Fitting an antibody to an NTF2-family protein

A phenylalanine lies on one of this target's strands, in a site that mixes hydrophobic side chains with threonines, glutamates and an arginine. The target is a nuclear transport factor 2 family protein from Microbacteriaceae, possibly just one domain of it, and the binder is an antibody Fv. Every structure and outcome here is a model's prediction, plausible but untested by experiment.

Target sequence: MIQANIAVDNSAVEGERVDVSLNNVVFEMVTSTTSVVAAEPTLFRYFENEGVVWGDYTGDTVIEGRFSGIREGDTLHMSYNHRSKNGNLVHGNDTTIVSRQADGLLRLTEFYVGANGEPQLSVCREVAAK

Starting antibody: VH: EVQLVESGGGLVKPGGSLKLSCAASGFRLLLYPMSWVRQSPEKRLEWVATIVIALDKTYYPDSVKGRFTISRDNAKNTLYLQMSSLRSDDTAIYYCTRDLEEGRAFDYWGQGTILTVSS VL: DIVVTQSPKFMSTSAGDRVSITCKARQDISNKLNWYQQKPGQSPKLLIYRASNRHTGVPDRFTGSGSGTDFTLTISSVQSEDVADYFCQQDYTTPLTFGAGTKLELK

A model of the two together, with the target as the first chain:
């Protein structure tokens, strides 16, 4: 008689494809390669309509930020601008990959190249309702 | 479960070429910077390539730049290392690695595949 | 290239002892220093990232400390399963570089 062995890890691939709209979804930054995430993490309010993504962000060092871009499947091609607490104006671009975490909430992985040419990334998680 | 399985190692003469493969499961390659790290017979570890698929960017140390090319097949969730102009000091165990999200530490390693370059 | 230098290269100790391995960077690398354990016949495993954060599943007896140029991995009570080579690695800038390793043995 063969004992049924339940695998600790299932066959699911981390970062499963995501069909869901980002419209009215709030994300918070949880990790970054460049810094320790602050007590008041950056929050992103996302909107989406027919492949166009936009929104605003604030928190950490960001007083007021805006972003916009185009969605191709799970990939977002984004431009962002913000004013920092020190008064500086920041502009950049990133490629963001949308995925789903094991708990069913959405995850964003934002990839960009830093000023020194080094690859950088940050991770944001969907802020759950309730 | 995250797994990385390297293959394609073997015996090659100096000047030769070889392509290594790394089959990944449990995650999508697109979501993480992926690297190759080698370990010499003297057990010294050396980073030899990184790809950031989302940015279409690759990085190499001077020791292999121009001779090694990191690439991937997203449909097969497989990472590659094409090596050419091989030299005896390229002899090593080659590991496929995944970068940690919180930096460039290597949080998963395959079992490695052995390349021997000998005349 | 940022050279990181480990010491000692070899350490023989008794079970239950407290041991420390140091890694010195040639320049300030902030907290961008990682530690790996490699047991005989196995691939390296990540122990500590960002100088002091234990990776998932790493026992509490492993502690990382330091910043800037001087970093330490401490094993508070060495167990027989801790016999391994230990490597530090900086990720402040490319090329990513490793220390030469420290071999830990019991008696």
């Amino acid at each position: 008689m063969i004992q049924a062995n339940i695998a600790v890890d299932n066959s699911a691939v981390e970062g499963e494809r995501v069909d869901v709209s980002l419209n009215n979804v709030v994300f918070e930054m949880v990790t970054s390669t460049t810094s320790v995430v602050a007590a008041e993490p950056t929050l992103f309010r996302y909107f989406e309509n027919e492949g166009v993504v936009w929104g605003d962000y604030t928190g950490d060092t960001v007083i007021e930020g805006r972003f916009s871009g185009i969605r191709e499947g799970d990939t977002l091609h984004m431009s962002y601008n913000h004013r920092s607490k020190n008064g500086n104006l920041v502009h950049g671009n990133d490629t963001t990959i949308v995925s789903r975490q094991a708990d069913g909430l959405l995850r964003l992985t934002e990839f960009y190249v830093g000023a020194n040419g080094e690859p950088q990334l940050s991770v944001c998680r969907e802020v759950a309702a309730k | 479960e995250v797994q990385l399985v390297e293959s394609g190692g073997g015996l090659v003469k100096p000047g030769g070429s070889l392509k290594l493969s790394c089959a990944a499961s449990g995650f999508r390659l697109l979501l993480y910077p992926m690297s190759w790290v080698r370990q010499s017979p003297e057990k010294r570890l050396e980073w030899v390539a990184t790809i950031v698929i989302a940015l279409d960017k690759t990085y190499y140390p001077d020791s292999v730049k121009g001779r090694f090319t990191i690439s991937r097949d997203n449909a097969k969730n497989t990472l590659y290392l094409q090596m050419s102009s091989l030299r005896s000091d390229d002899t090593a165990i080659y590991y496929c690695t995944r970068d940690l999200e919180e930096g460039r530490a290597f949080d998963y390693w395959g079992q490695g595949t052995i390349l021997t370059v000998s005349s | 290239d940022i050279v990181v230098t480990q010491s000692p290269k070899f350490m023989s100790t008794s079970a239950g002892d407290r041991v420390s391995i140091t890694c010195k960077a040639r320049q300030d690398i902030s907290n961008k220093l990682n530690w790996y354990q490699q047991k005989p016949g196995q691939s390296p495993k990540l122990l500590i990232y960002r100088a002091s954060n234990r990776h998932t599943g790493v026992p509490d007896r492993f502690t990382g400390s330091g910043s800037g140029t001087d970093f330490t991995l401490t094993i508070s009570s060495v167990q027989s399963e801790d016999v391994a080579d230990y490597f530090c690695q900086q990720d402040y800038t490319t090329p990513l570089t490793f220390g030469a390793g420290t071999k830990l043995e019991l008696k």

H: and L: mark the antibody's heavy and light chains, and residues without a prefix belong to the target. Numbering runs sequentially along each chain, rather than following an antibody scheme.

The phenylalanine is F111, and at the start H:P33, H:V52, H:A54 and H:L55 gather around it. Nearby, H:L30 and H:L31 lean on I97, while the light chain hydrogen-bonds to S32, T33 and E118. Each variant is made from, and compared with, the current lead, which begins as the starting antibody.

1. H:R28->Y and H:L30->Q, both in CDR-H1, are predicted to destabilize the complex severely. The arginine hydrogen-bonds to the backbone of G15 and forms a salt bridge with D74, and the leucine rests on I97. The variant has no reliable pose, so its contacts are unknown. Losing either the charge pair or the hydrophobic contact could be responsible.

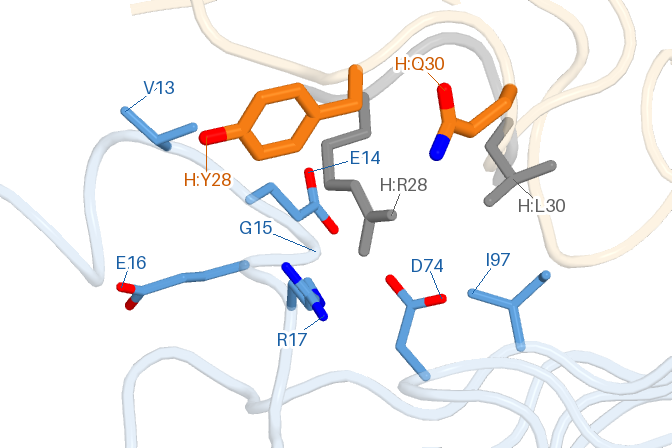
H:R28->Y and H:L30->Q near G15, D74 and I97, with old side chains in gray, new ones in orange and target residues in blue. Only one of the repeated predictions is pictured each time, with dashes for its possible hydrogen bonds; the text goes by what most predictions agree on, which may be fewer bonds.

2. H:F27->H, also in CDR-H1, makes a much poorer predicted binder. The phenylalanine only grazes E14, yet with histidine the model cannot place the antibody with confidence. Target contacts don't explain this, though the ring may help hold the loop in shape.

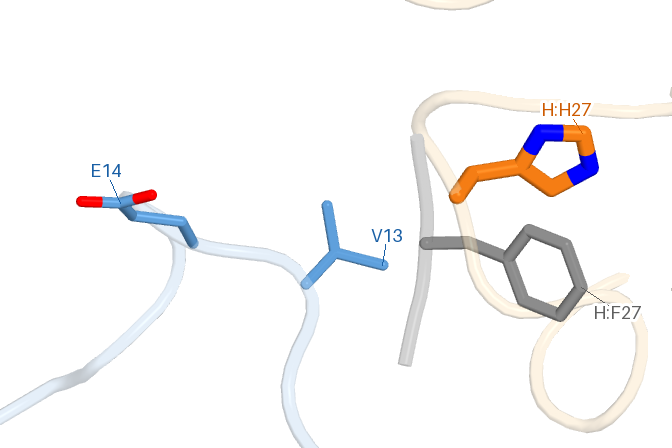
H:F27->H beside V13 and E14.

3. H:E101->R, in CDR-H3, is predicted to be beneficial. The glutamate forms a salt bridge with R107 and packs against V123, but also sits near the like-charged E14. Arginine gives up the bridge, keeps V123, reaches L121 and hydrogen-bonds to T109. Relief from repulsion and broader packing may outweigh the lost charge pair. This variant becomes the current lead.

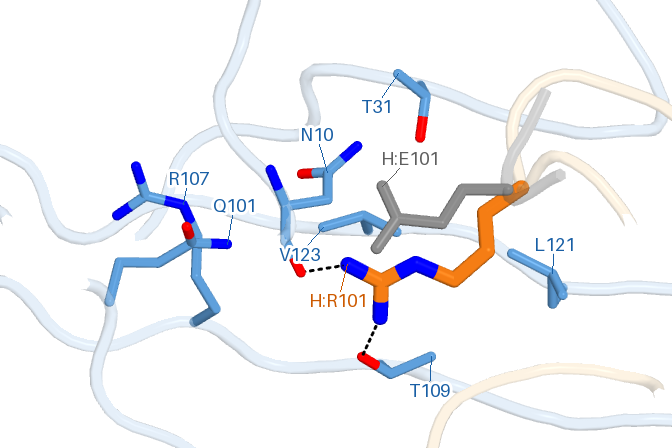
H:E101->R among R107, T109, L121 and V123.

4. With H:L30->K in CDR-H1 and H:Y59->I in CDR-H2, the modelled interaction gets far weaker. In the current lead, the leucine covers I97 and the tyrosine lies against P119, a partner that suits aromatic rings. No trustworthy pose emerges for the variant. Both swaps plausibly disturb nonpolar packing, and their effects can't be separated.

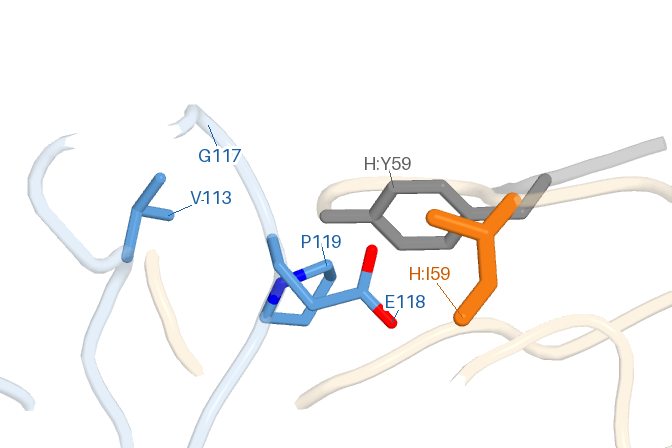
H:Y59->I near V113, E118 and P119.

5. H:V52->Q, in CDR-H2, is predicted to be strongly deleterious. Valine sits against F111 and P119, and with glutamine the antibody's placement becomes uncertain. A longer, polar side chain probably fits badly between two rings that offer its amide no good hydrogen-bond partner.

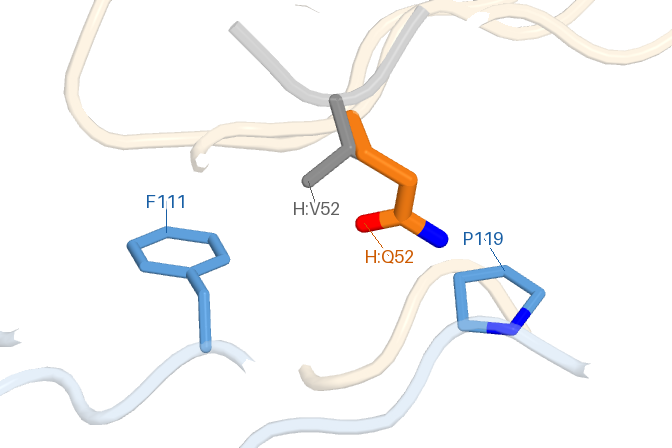
H:V52->Q by F111 and P119, with the variant laid onto the earlier design's pose.

6. Pairing H:F27->M in CDR-H1 with H:R101->K in CDR-H3 gives a poorer predicted binder. Methionine brushes E14 just as phenylalanine does. Lysine keeps the hydrogen bond to T109 and the packing on L121 and V123, but brings its positive charge close to R107. That repulsion may be the cost, or it may be the missing ring at H:27.

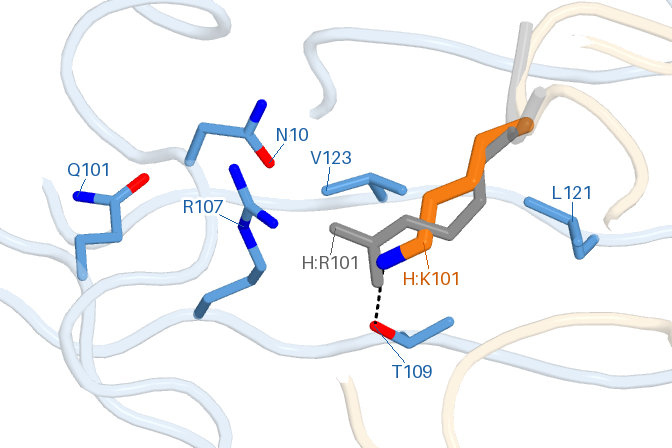
H:R101->K with R107, T109, L121 and V123.

7. H:Y32->R, in CDR-H1, is predicted to be neutral. In the current lead the tyrosine only skims N10 and F111, and arginine only skims F111. Meanwhile H:R101 loses its contacts with T109 and L121 and sits close to R107, which suggests those details are not decisive alone. The current lead keeps its tyrosine.

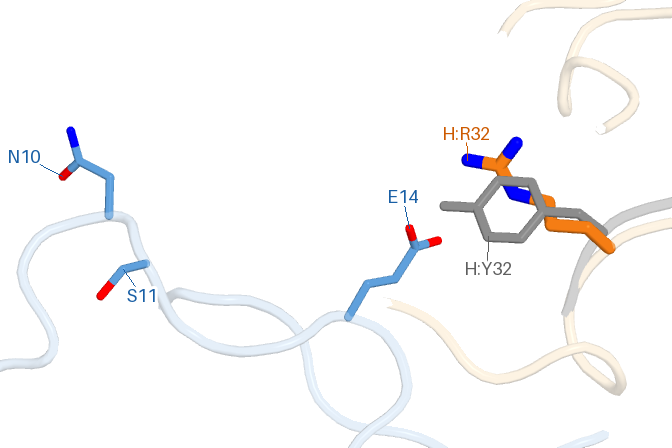
H:Y32->R near N10, S11 and E14.

8. After H:P33->W, in CDR-H1, the modelled interaction is much weaker. Proline packs on L121 in the current lead, whereas tryptophan spreads across F111, P119, Q120 and L121. H:R101 again ends up near R107. More contact need not mean a better fit, and the large, rigid indole may crowd this spot.

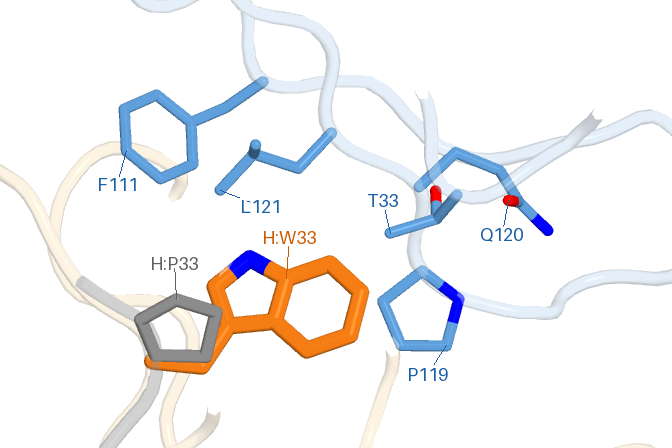
H:P33->W against F111, P119, Q120 and L121.

9. H:L31->A in CDR-H1 and L:T93->N in CDR-L3 together are predicted to destabilize the complex. Leucine packs on I97, while alanine only just reaches I97, T109 and F111. Asparagine loses the threonine's hydrogen bond to E118, and L:R50 lets go of the backbone at S32 and S35. H:P33 and H:A54 gain some packing, apparently too little to offset the losses on both chains.

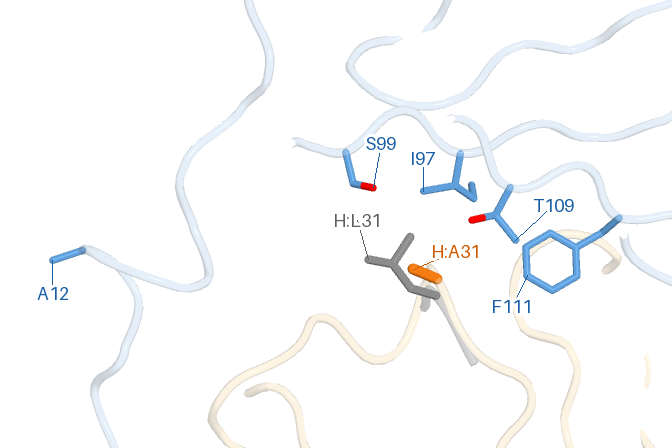
H:L31->A facing I97, T109 and F111.

10. Combining H:L55->M in CDR-H2 with H:R104->I in CDR-H3 yields a far poorer predicted binder. The leucine nestles against F111 and Y112, and the arginine makes only glancing contact with P119. The model settles on no dependable arrangement for the variant. Flexible methionine may fit the aromatic pair less well, or branched isoleucine may disturb CDR-H3.

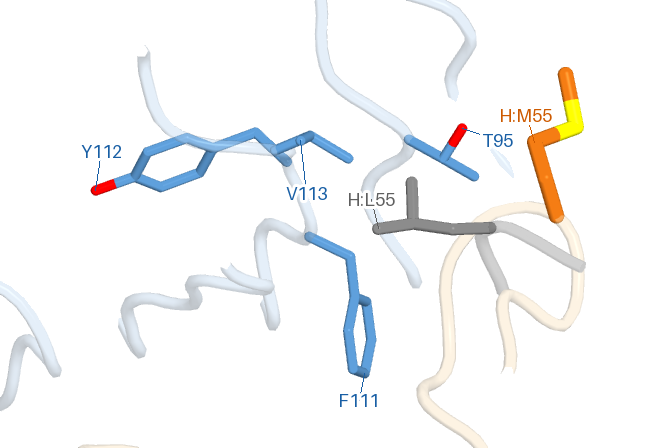
H:L55->M beside F111 and Y112, with the variant superimposed on the earlier design's pose.

11. H:L31->G, in CDR-H1, is predicted to be highly deleterious. The packing on I97 disappears, leaving faint contact with T109 and F111. As in the alanine variant, H:P33 picks up F111, H:A54 picks up T95, and H:R101 lies near R107. This swap stands alone, so it points to the value of the leucine, although glycine may also loosen the loop.

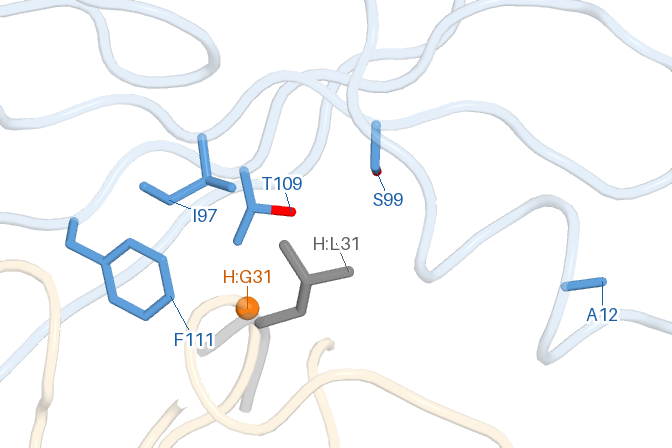
H:L31->G near I97, T109 and F111.

12. The modelled interaction weakens with H:R101->F in CDR-H3. Phenylalanine keeps L121 and V123 and adds packing on N10 and R107, but cannot make the hydrogen bond to T109. These partly polar surroundings seem to prefer a side chain with a polar tip.

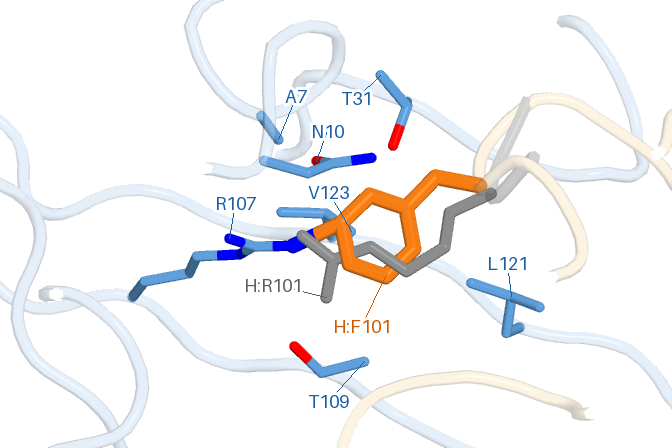
H:R101->F among N10, R107, T109, L121 and V123.

13. H:G26->L in CDR-H1 plus H:R104->K in CDR-H3 is predicted to destabilize the complex greatly. Glycine lightly touches E14, and leucine finds no steady partner. Lysine skirts E118, P119 and Q120, where arginine skirts only P119. Such marginal contacts don't account for the drop, though the loop may need glycine's backbone freedom.

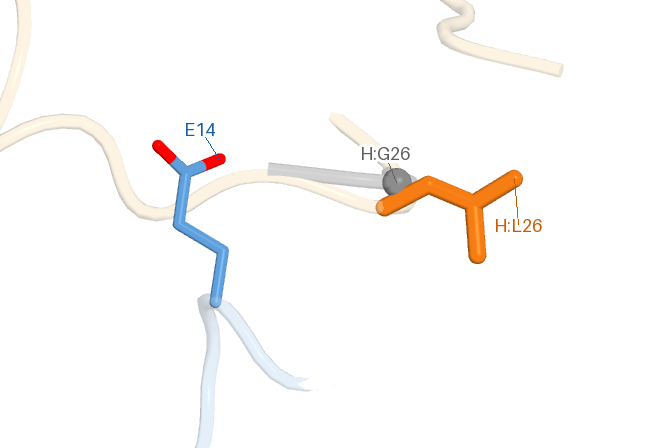
H:G26->L near E14.

14. H:P33->L in CDR-H1 plus H:G103->S in CDR-H3 is predicted to stabilize the complex. Leucine extends proline's contact with L121 to F111 and P119, while serine, like glycine, merely brushes T33. Elsewhere, H:A54 gains T95, L:K32 gains a hydrogen bond to the T34 backbone, and L:R50 trades its backbone hydrogen bonds for packing on V36. H:V52 loses P119. Leucine plausibly fills the space without tryptophan's bulk, but neither swap is tested alone. Both carry into the current lead.

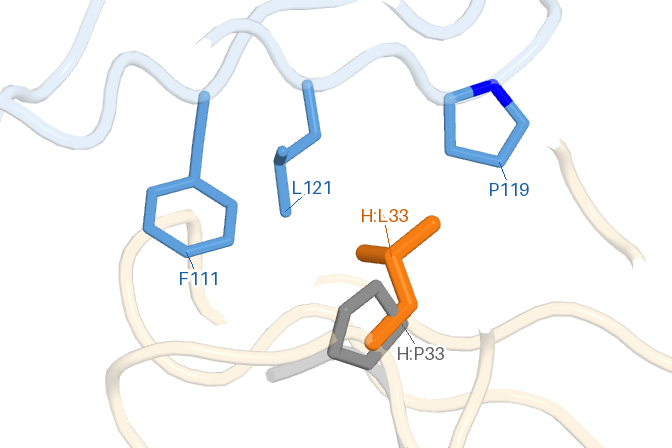
H:P33->L against F111, P119 and L121.

15. H:D99->G and H:R101->E, both in CDR-H3, produce a better predicted binder. Neither residue at H:99 has steady contact with the target. Glutamate gives up the T109 hydrogen bond and restores the salt bridge with R107, now packing on both L121 and V123 without the earlier close approach to E14. H:R104 also gains packing on T33 and E118, and a salt bridge with E118. Since arginine beat glutamate in variant 3, the setting seems to matter: H:G99, or the swaps from variant 14, may let the loop sit differently. The current lead takes both changes.

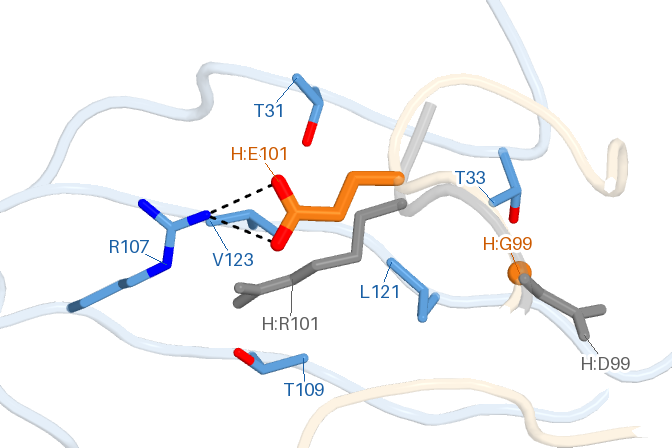
H:R101->E and H:D99->G with T33, R107, L121 and V123.

16. H:L31->E in CDR-H1 and L:K32->R in CDR-L1 are together predicted to be deleterious. Glutamate exchanges packing on I97 for a hydrogen bond to S99 and a salt bridge with R107. Arginine keeps the lysine's backbone hydrogen bonds to T33 and T34 and adds packing on T34. H:R28 also pairs with D74, and L:R50 bonds to the S35 backbone. These gains apparently fail to replace the cover on I97, a reading that fits the alanine and glycine variants, though the light-chain swap may contribute.

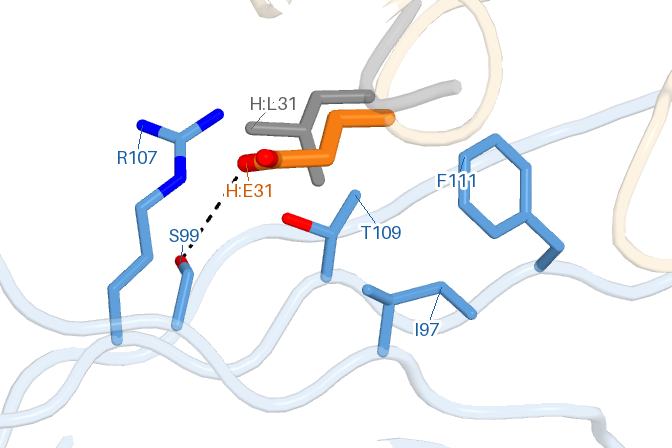
H:L31->E among I97, S99 and R107.

Variant 15 is the best design overall, a far better predicted binder than the start, with a confidently modelled interface. It carries H:P33->L, H:D99->G and H:G103->S, and H:101 is back to its original glutamate.

Final antibody: VH: EVQLVESGGGLVKPGGSLKLSCAASGFRLLLYLMSWVRQSPEKRLEWVATIVIALDKTYYPDSVKGRFTISRDNAKNTLYLQMSSLRSDDTAIYYCTRGLEESRAFDYWGQGTILTVSS VL: DIVVTQSPKFMSTSAGDRVSITCKARQDISNKLNWYQQKPGQSPKLLIYRASNRHTGVPDRFTGSGSGTDFTLTISSVQSEDVADYFCQQDYTTPLTFGAGTKLELK

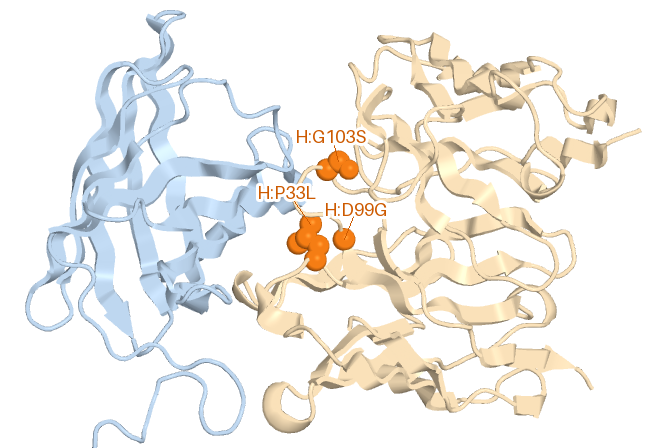
The whole final complex, with the target in pale blue, the antibody in pale orange and side chains that differ from the start as orange spheres.

For this target, the predictions favor small to medium hydrophobic side chains over the strands. H:L30 and H:L31 cover I97, while H:L33, H:V52, H:A54 and H:L55 surround F111, and H:Y59 rests on P119. Around that core they favor matched polar groups: H:E101 pairing with R107 while lying on L121 and V123, H:R104 and the threonines L:T93 and L:T94 engaging E118, and L:K32 bonding to the backbone of T33 and T34. The preference at H:101 depends on context, and glutamate wins only in the design with H:L33, H:G99 and H:S103.

The predictions argue against shrinking H:L31, putting glutamine at H:52, tryptophan at H:33 or phenylalanine at H:101. With less certainty, they also discourage polar or charged replacements for the leucines on I97. H:F27, and perhaps H:G26, look best left alone despite how little they touch the target.